# Side-chain replacements in a minibinder against xanthine phosphoribosyltransferase

The target was xanthine phosphoribosyltransferase: MKALEEKILKDGEVIGTEIVKVDGFINHRIDVKFMDEMGCEFARLFKDAKPNKILTVEASGIAIAVSSSRCFGYIPVVFAKKAAPNTMTEGAYEAEARSFTKGTVSILHVSKKHLEKGDRVLILDDFLAHGEAGLALCDIVEQAGAQVVGLGAAIEKTYQGGAERLRARGITVKSLAAIAKIEDGKVTFGESV

The starting design was a 63-residue minibinder with two helices: QRRVFTIKELVRMLNVLHYVYSRIYLILRRYERRGGDEATLKTLKEAMKLINEAEKFVLKLMQ

Predicted complex (target, then binder):
Amino acid sequence: MKALEEKILKDGEVIGTEIVKVDGFINHRIDVKFMDEMGCEFARLFKDAKPNKILTVEASGIAIAVSSSRCFGYIPVVFAKKAAPNTMTEGAYEAEARSFTKGTVSILHVSKKHLEKGDRVLILDDFLAHGEAGLALCDIVEQAGAQVVGLGAAIEKTYQGGAERLRARGITVKSLAAIAKIEDGKVTFGESV
Amino acid sequence: QRRVFTIKELVRMLNVLHYVYSRIYLILRRYERRGGDEATLKTLKEAMKLINEAEKFVLKLMQ
Repeated sequence: MKALEEKILKDGEVIGTEIVKVDGFINHRIDVKFMDEMGCEFARLFKDAKPNKILTVEASGIAIAVSSSRCFGYIPVVFAKKAAPNTMTEGAYEAEARSFTKGTVSILHVSKKHLEKGDRVLILDDFLAHGEAGLALCDIVEQAGAQVVGLGAAIEKTYQGGAERLRARGITVKSLAAIAKIEDGKVTFGESV
Repeated sequence: QRRVFTIKELVRMLNVLHYVYSRIYLILRRYERRGGDEATLKTLKEAMKLINEAEKFVLKLMQ
């Protein structure tokens, strides 16, 4: 999605060789019109997957999922909540999400009431880096006896290998902007679908 | 930098480690809910810690 690449260059902030900040339009302050444009793009990319449910993670994934749901005929959006390690979650499917870059651990959990056997689940999130959140959500969908019909990310860091991990599990992965390299405050985009 | 492993090999190792970690995690959580004995809980947590360190190593090789 060229418009997202341009938005990242214009309104994003690149720090060092690892960080692209999008807090100005995605994951802190939300540019609602642009968010809806991304949602429409996800709906076009995953139209043939025919999801009946969108799954994401709080907090920034929720806006992306809501905007995308409109273009899928208002299918339900479910989001995993985050809990501290060792938190007891009742009546939920759960998986641990480990942040390699932050060194933190959280428990992702989804109430069993909101994921049913036979659900066709599209996973959407803002970033795909090492794939830990995506893999945890896939584990939750599997626990429910449901199917992951695709995974979409607004921004992928292709050099961190998360998409490859998910694809090796048979998951169709599509990103709106693929960052191939970050060098001295500059972003190089690769191929995205 | 010259690679000791292919990317495909590294992804396979990482997904196997992730699977084992996730299975032990679910067992640990079930055992915690039932009030399992502390020695068994400690053993499960240590196994998860070792697997997590192996995953970090594999992730470094992919970069």

The site included a strand carrying E94, E96 and R98, loops bearing M88, F100 and H130, and helices contributing E132, L135, D139 and R165. Throughout, residues numbered above 63 are the target's, and the others are the binder's. Every structure and binding outcome came from prediction, not measurement.

## Round 1: N52F/M62Y

The helix 2 replacements N52F/M62Y were predicted to be advantageous and became the running best. The starting design could not be placed reliably on the target, whereas F52 now lay against R98 and F100. Y62 made no consistent contact, which suggested that F52 mattered more, although neither was tested alone.

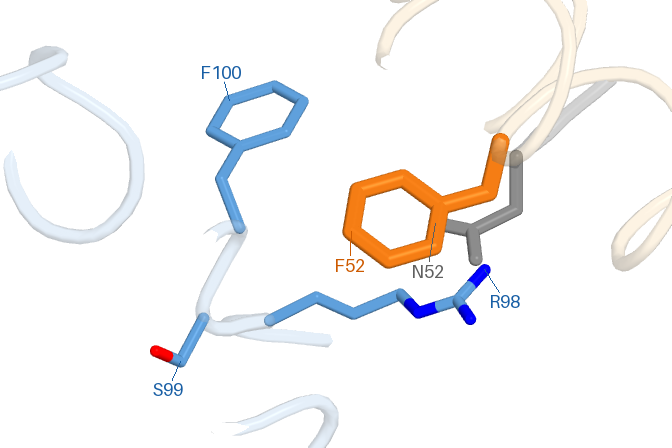
N52F beside target R98, S99 and F100, with the old side chain gray, the new one orange and target residues blue. These views use one predicted model apiece and draw its polar contacts as dashes; the text follows the consensus of the predictions, so the two can differ.

## Round 2: K56T

K56T, in helix 2, underperformed the running best in silico and was dropped. Lysine had rested on target F100, and with threonine the binding mode became uncertain. A short, branched side chain probably could not reach the ring as lysine's long stem had.

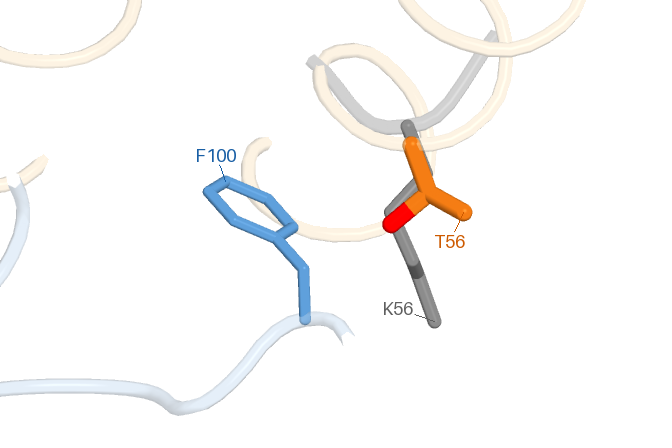
K56T and target F100.

## Round 3: E55I

A predicted loss followed E55I, also in helix 2. The glutamate had touched target F100 while sitting near the like-charged E132. Isoleucine removed that charge, yet no dependable pose remained, perhaps because a branched hydrophobic residue suited these partly polar surroundings poorly.

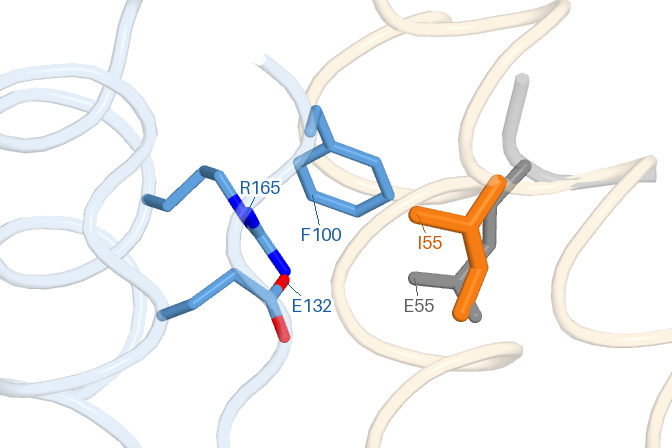
E55I with target F100, E132 and R165.

## Round 4: E55Q/L59P

E55Q/L59P was predicted to be severely damaging and was discarded. Both original residues had contacted target F100, and the variant could not be positioned with confidence. Proline lacks a backbone amide hydrogen and may have distorted helix 2, but this round did not separate the two replacements.

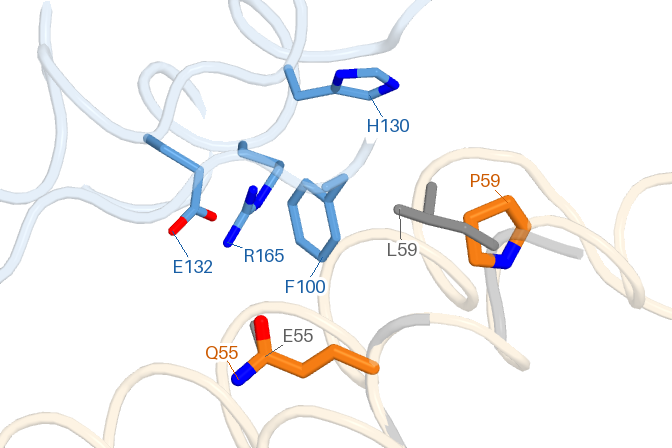
E55Q/L59P laid onto the earlier design's pose, near target F100, H130, E132 and R165.

## Round 5: R33Y

R33Y, in helix 1, was predicted to be tolerated, but offered no advantage and was not kept. Arginine had touched target M88, hydrogen-bonded to the T89 backbone and formed a salt bridge with E94. Tyrosine preserved the M88 and backbone contacts, hydrogen-bonded to T89 and E94, and leaned on T89 and E90. These additions apparently only offset the lost salt bridge.

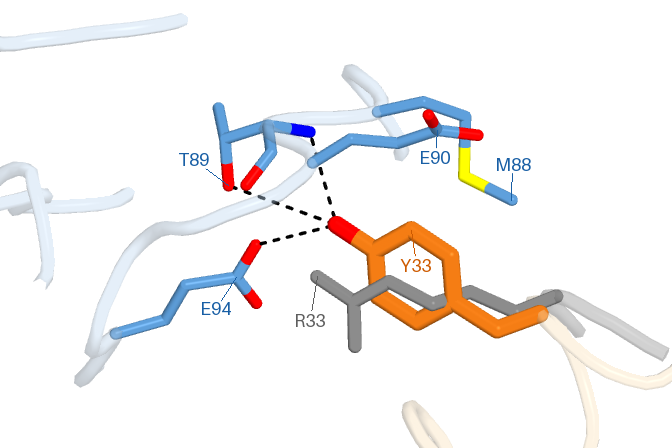
R33Y among target M88, T89, E90 and E94.

## Round 6: H18V

H18V, in helix 1, was predicted to diminish binding sharply, so histidine stayed. It had lain against target L135 and hydrogen-bonded to D139. Valine is shorter and has no polar side-chain group, which may explain why the variant found no convincing placement.

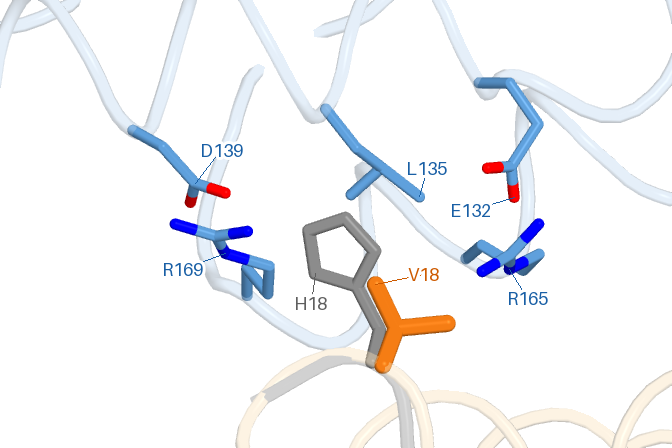
H18V laid onto the earlier design's pose, near target E132, L135, D139 and R165.

## Round 7: F52Y

F52Y underperformed in silico and was set aside. Phenylalanine had nestled against target R98 and F100, and adding a single hydroxyl left the pose in doubt. The hydroxyl may have been crowded or lacked a partner, though no reliable contacts were available to show this.

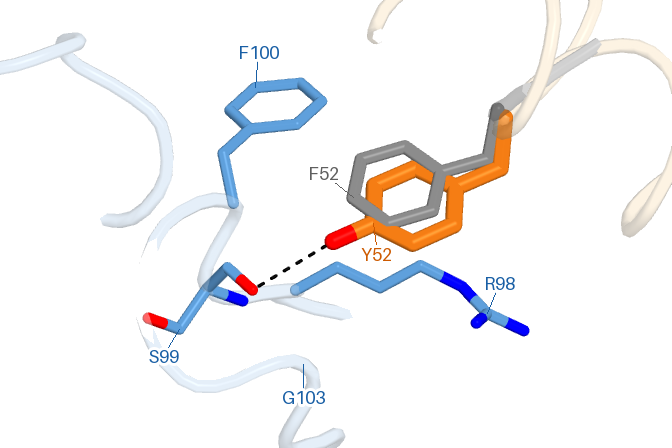
F52Y with target R98, S99, F100 and G103.

## Round 8: Y25F

Y25F, in helix 1, was predicted to boost binding and joined the running best. The ring still lay across target E94, A95 and E96 and now also met I107, although binder S22 lost a hydrogen bond to D139. Despite its glutamates, this patch seemed to favor a nonpolar ring resting on their carbon atoms.

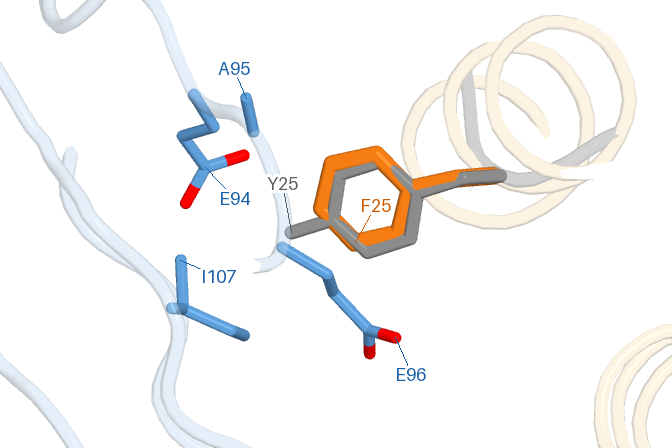
Y25F with target E94, A95, E96 and I107.

## Round 9: Y21W

The helix 1 replacement Y21W brought a predicted loss and was dropped. Tryptophan touched target E96 and R98 as tyrosine had, but gave up the hydrogen bond to E96. A larger ring was apparently no substitute for that polar link.

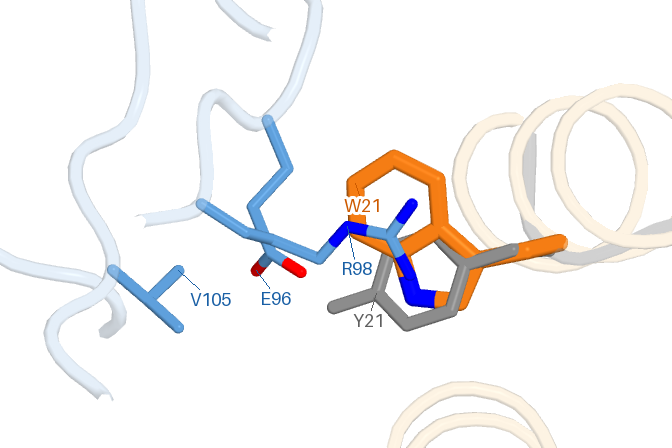
Y21W beside target E96, R98 and V105.

## Round 10: F25R

F25R underperformed the running best by a wide margin in silico. Arginine formed salt bridges with target E94 and E96, but the contacts with A95 and I107 disappeared, as did the hydrogen bond from binder N15 to R165. Charge pairing here was probably worth less than close nonpolar packing, and F25 was retained.

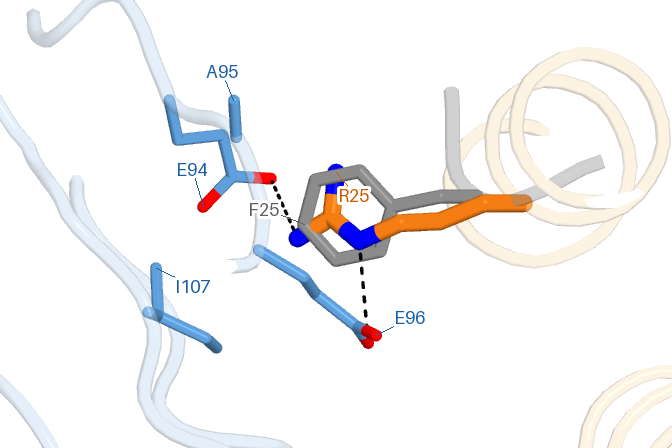
F25R with target E94, A95, E96 and I107.

## Round 11: Y21R

Y21R gave a predicted gain and was carried forward. Where tyrosine had hydrogen-bonded to target E96, arginine formed salt bridges with both E96 and E132, which plausibly outweighed its proximity to the positive R98 and R165. Elsewhere, binder R29 and R33 gained hydrogen bonds to the backbone of P85 and T89, respectively, and F52 reached S99. H18 lost its bond to D139, and E55 its salt bridge with R98.

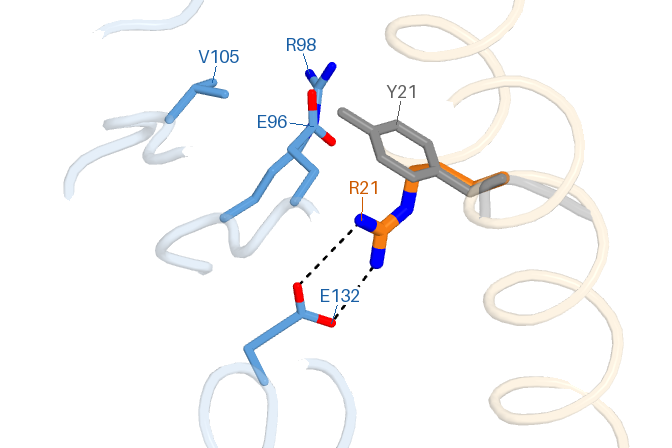
Y21R among target E96, R98, V105 and E132.

## Round 12: E55Q

E55Q alone outperformed the running best in silico and took its place. Glutamine kept the contact with target F100 and removed the like charge near E132, at the cost of a salt bridge with R165. Binder H18 regained D139, and L59 reached H130. Given the loss with isoleucine, the position seemed to prefer a neutral but polar residue of glutamate's shape. The result also pointed to proline as the likely problem in round 4.

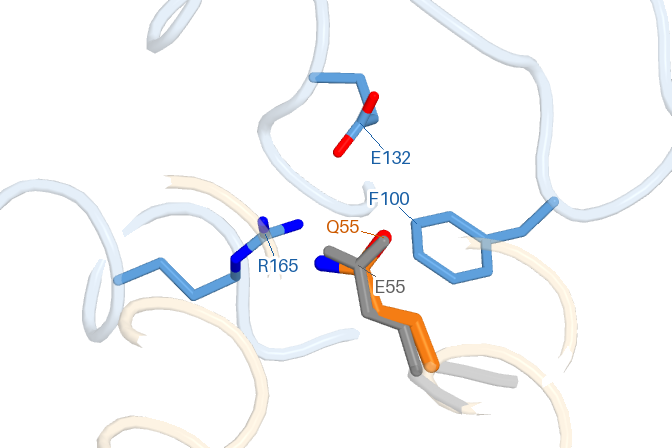
E55Q with target F100, E132 and R165.

## Round 13: R33K/F52D

A large predicted loss ruled out R33K/F52D. Lysine kept the salt bridge with target E94 but let go of M88 and the T89 backbone. Aspartate paired with R98 but no longer touched S99 or F100, and binder R21 lost E132. Salt bridges again seemed a poor substitute for packing, although the damage could not be assigned to either replacement.

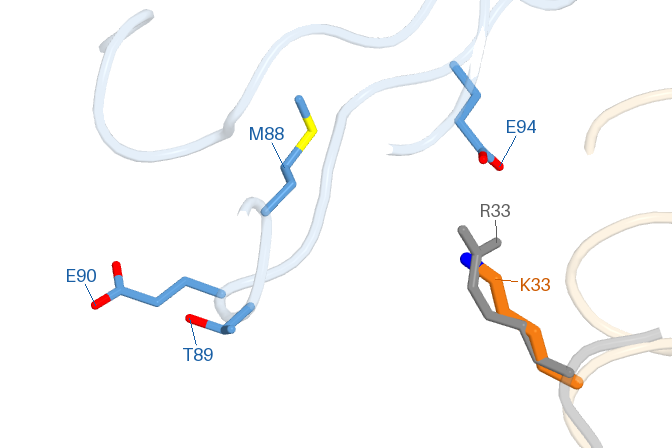
R33K near target M88, T89, E90 and E94.

## Round 14: L59M

L59M, in helix 2, was predicted to be neutral, and leucine was retained. Methionine covered the same target residues, F100 and H130, suggesting that either hydrophobic side chain could serve. Binder Y62 picked up G161, while V11 and N15 lost interactions with R165.

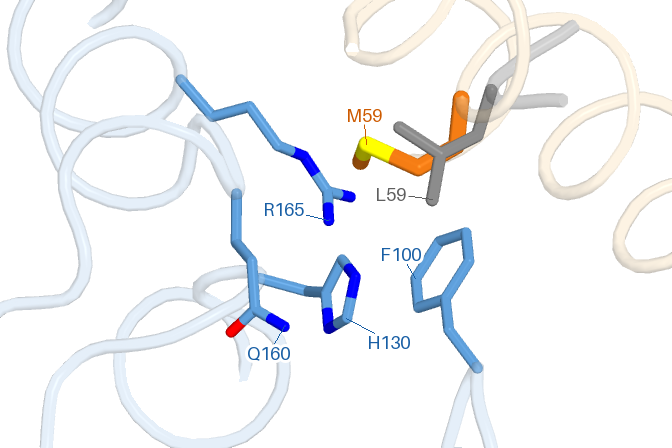
L59M with target F100, H130, Q160 and R165.

## Round 15: R21E/F52I

R21E/F52I was predicted to diminish binding greatly and was rejected. Glutamate exchanged the salt bridges to target E96 and E132 for one with R98, and placed a negative charge beside E96. Isoleucine touched R98 but missed S99 and F100. Either change could have been responsible, and new contacts from binder Y62 to Q160 and G161 did not compensate.

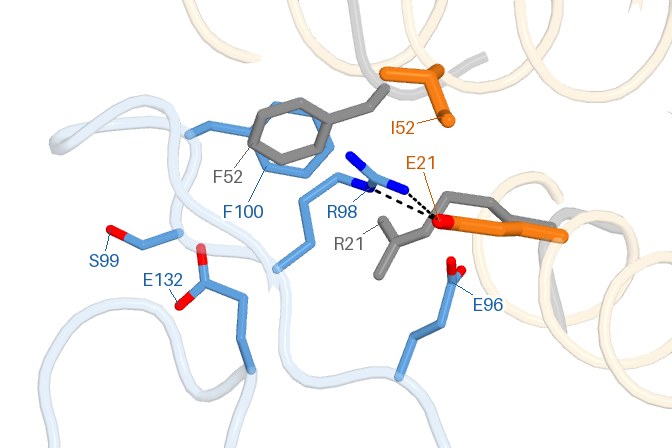
R21E/F52I among target E96, R98, S99, F100 and E132.

## Round 16: M48V/L59M

The helix 2 pair M48V/L59M roughly matched the running best in silico and was not adopted. M48 had rested on target E96, whereas valine only grazed E96 and R98, and M59 again preserved the contacts with F100 and H130. Since L59M alone had also been neutral, the packing of M48 probably contributed little.

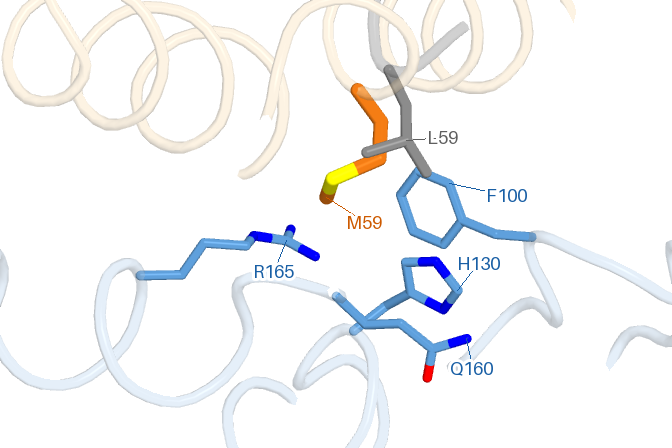
L59M, from the pair M48V/L59M, beside target F100, H130, Q160 and R165.

## Round 17: N15D

N15D, in helix 1, was predicted to be damaging and was dropped. Asparagine had lain against target R165 and hydrogen-bonded to both its backbone and its side chain. Aspartate merely brushed R165, A168 and R169 despite its complementary charge. The position may have needed the amide's ability to donate a hydrogen bond.

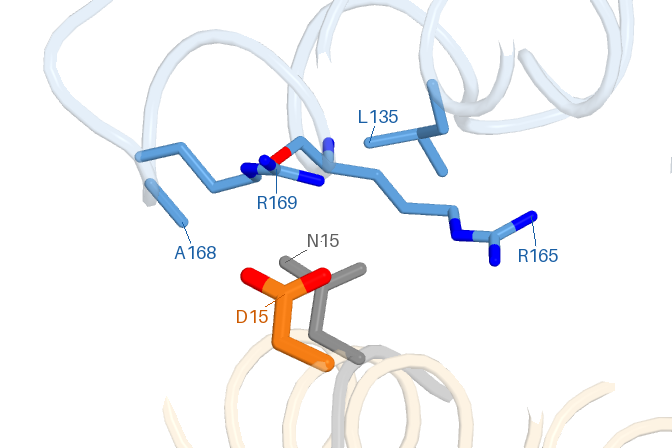
N15D with target L135, R165, A168 and R169.

## Round 18: Y31E

Y31E, in helix 1, was predicted to be tolerated without benefit, leaving the running best unchanged. Neither side chain made a lasting contact with the target, which probably explained why so large a chemical change mattered so little.

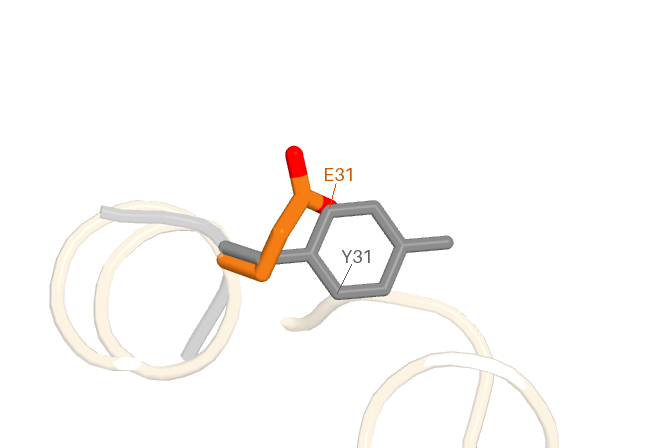
Y31E, with no target residue close enough to be drawn.

## The design carrying Y21R/Y25F/N52F/E55Q/M62Y

The overall best design, reached in round 12, far outperformed the start in silico and had a confidently modelled interface: QRRVFTIKELVRMLNVLHYVRSRIFLILRRYERRGGDEATLKTLKEAMKLIFEAQKFVLKLYQ

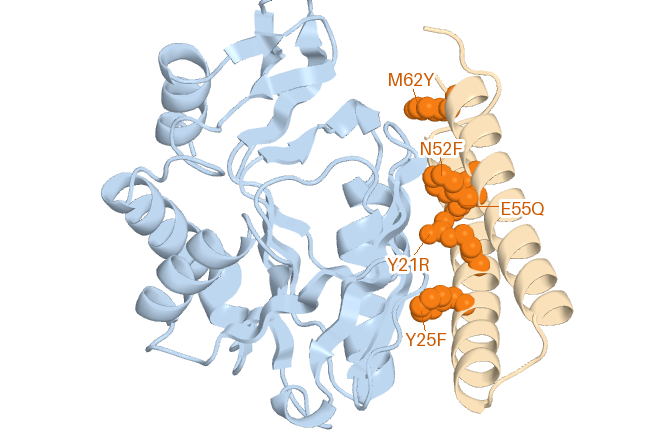
The final complex, with the target pale blue, the binder pale orange and side chains that differ from the start as orange spheres.

Along binder helix 1, the predictions favored an amide at position 15 for target R165, histidine at 18 for L135 and D139, arginine at 21 between E96 and E132, and a nonpolar aromatic ring at 25 over A95 and I107. Binder R29 and R33 tied E94 to contacts with the M88 loop, although tyrosine served about equally at 33.

Helix 2 gathered around target F100. There the predictions favored phenylalanine at 52, neutral glutamine at 55, the long side chain of lysine at 56, and leucine or methionine at 59. Binder positions 31 and 48 accepted the replacements tried.

The predictions disfavored aspartate at 15 and arginine at 25 despite opposite charges nearby, tryptophan at 21, a ring hydroxyl at 52, and the β-branched residues tried at 18, 55 and 56. Proline in helix 2 and acidic residues at 21 or 52 also looked unfavorable, though each was tested only in a pair. Overall, added charge was predicted to help where it extended an existing polar contact, and to hurt where it displaced close packing or well-placed hydrogen bonds.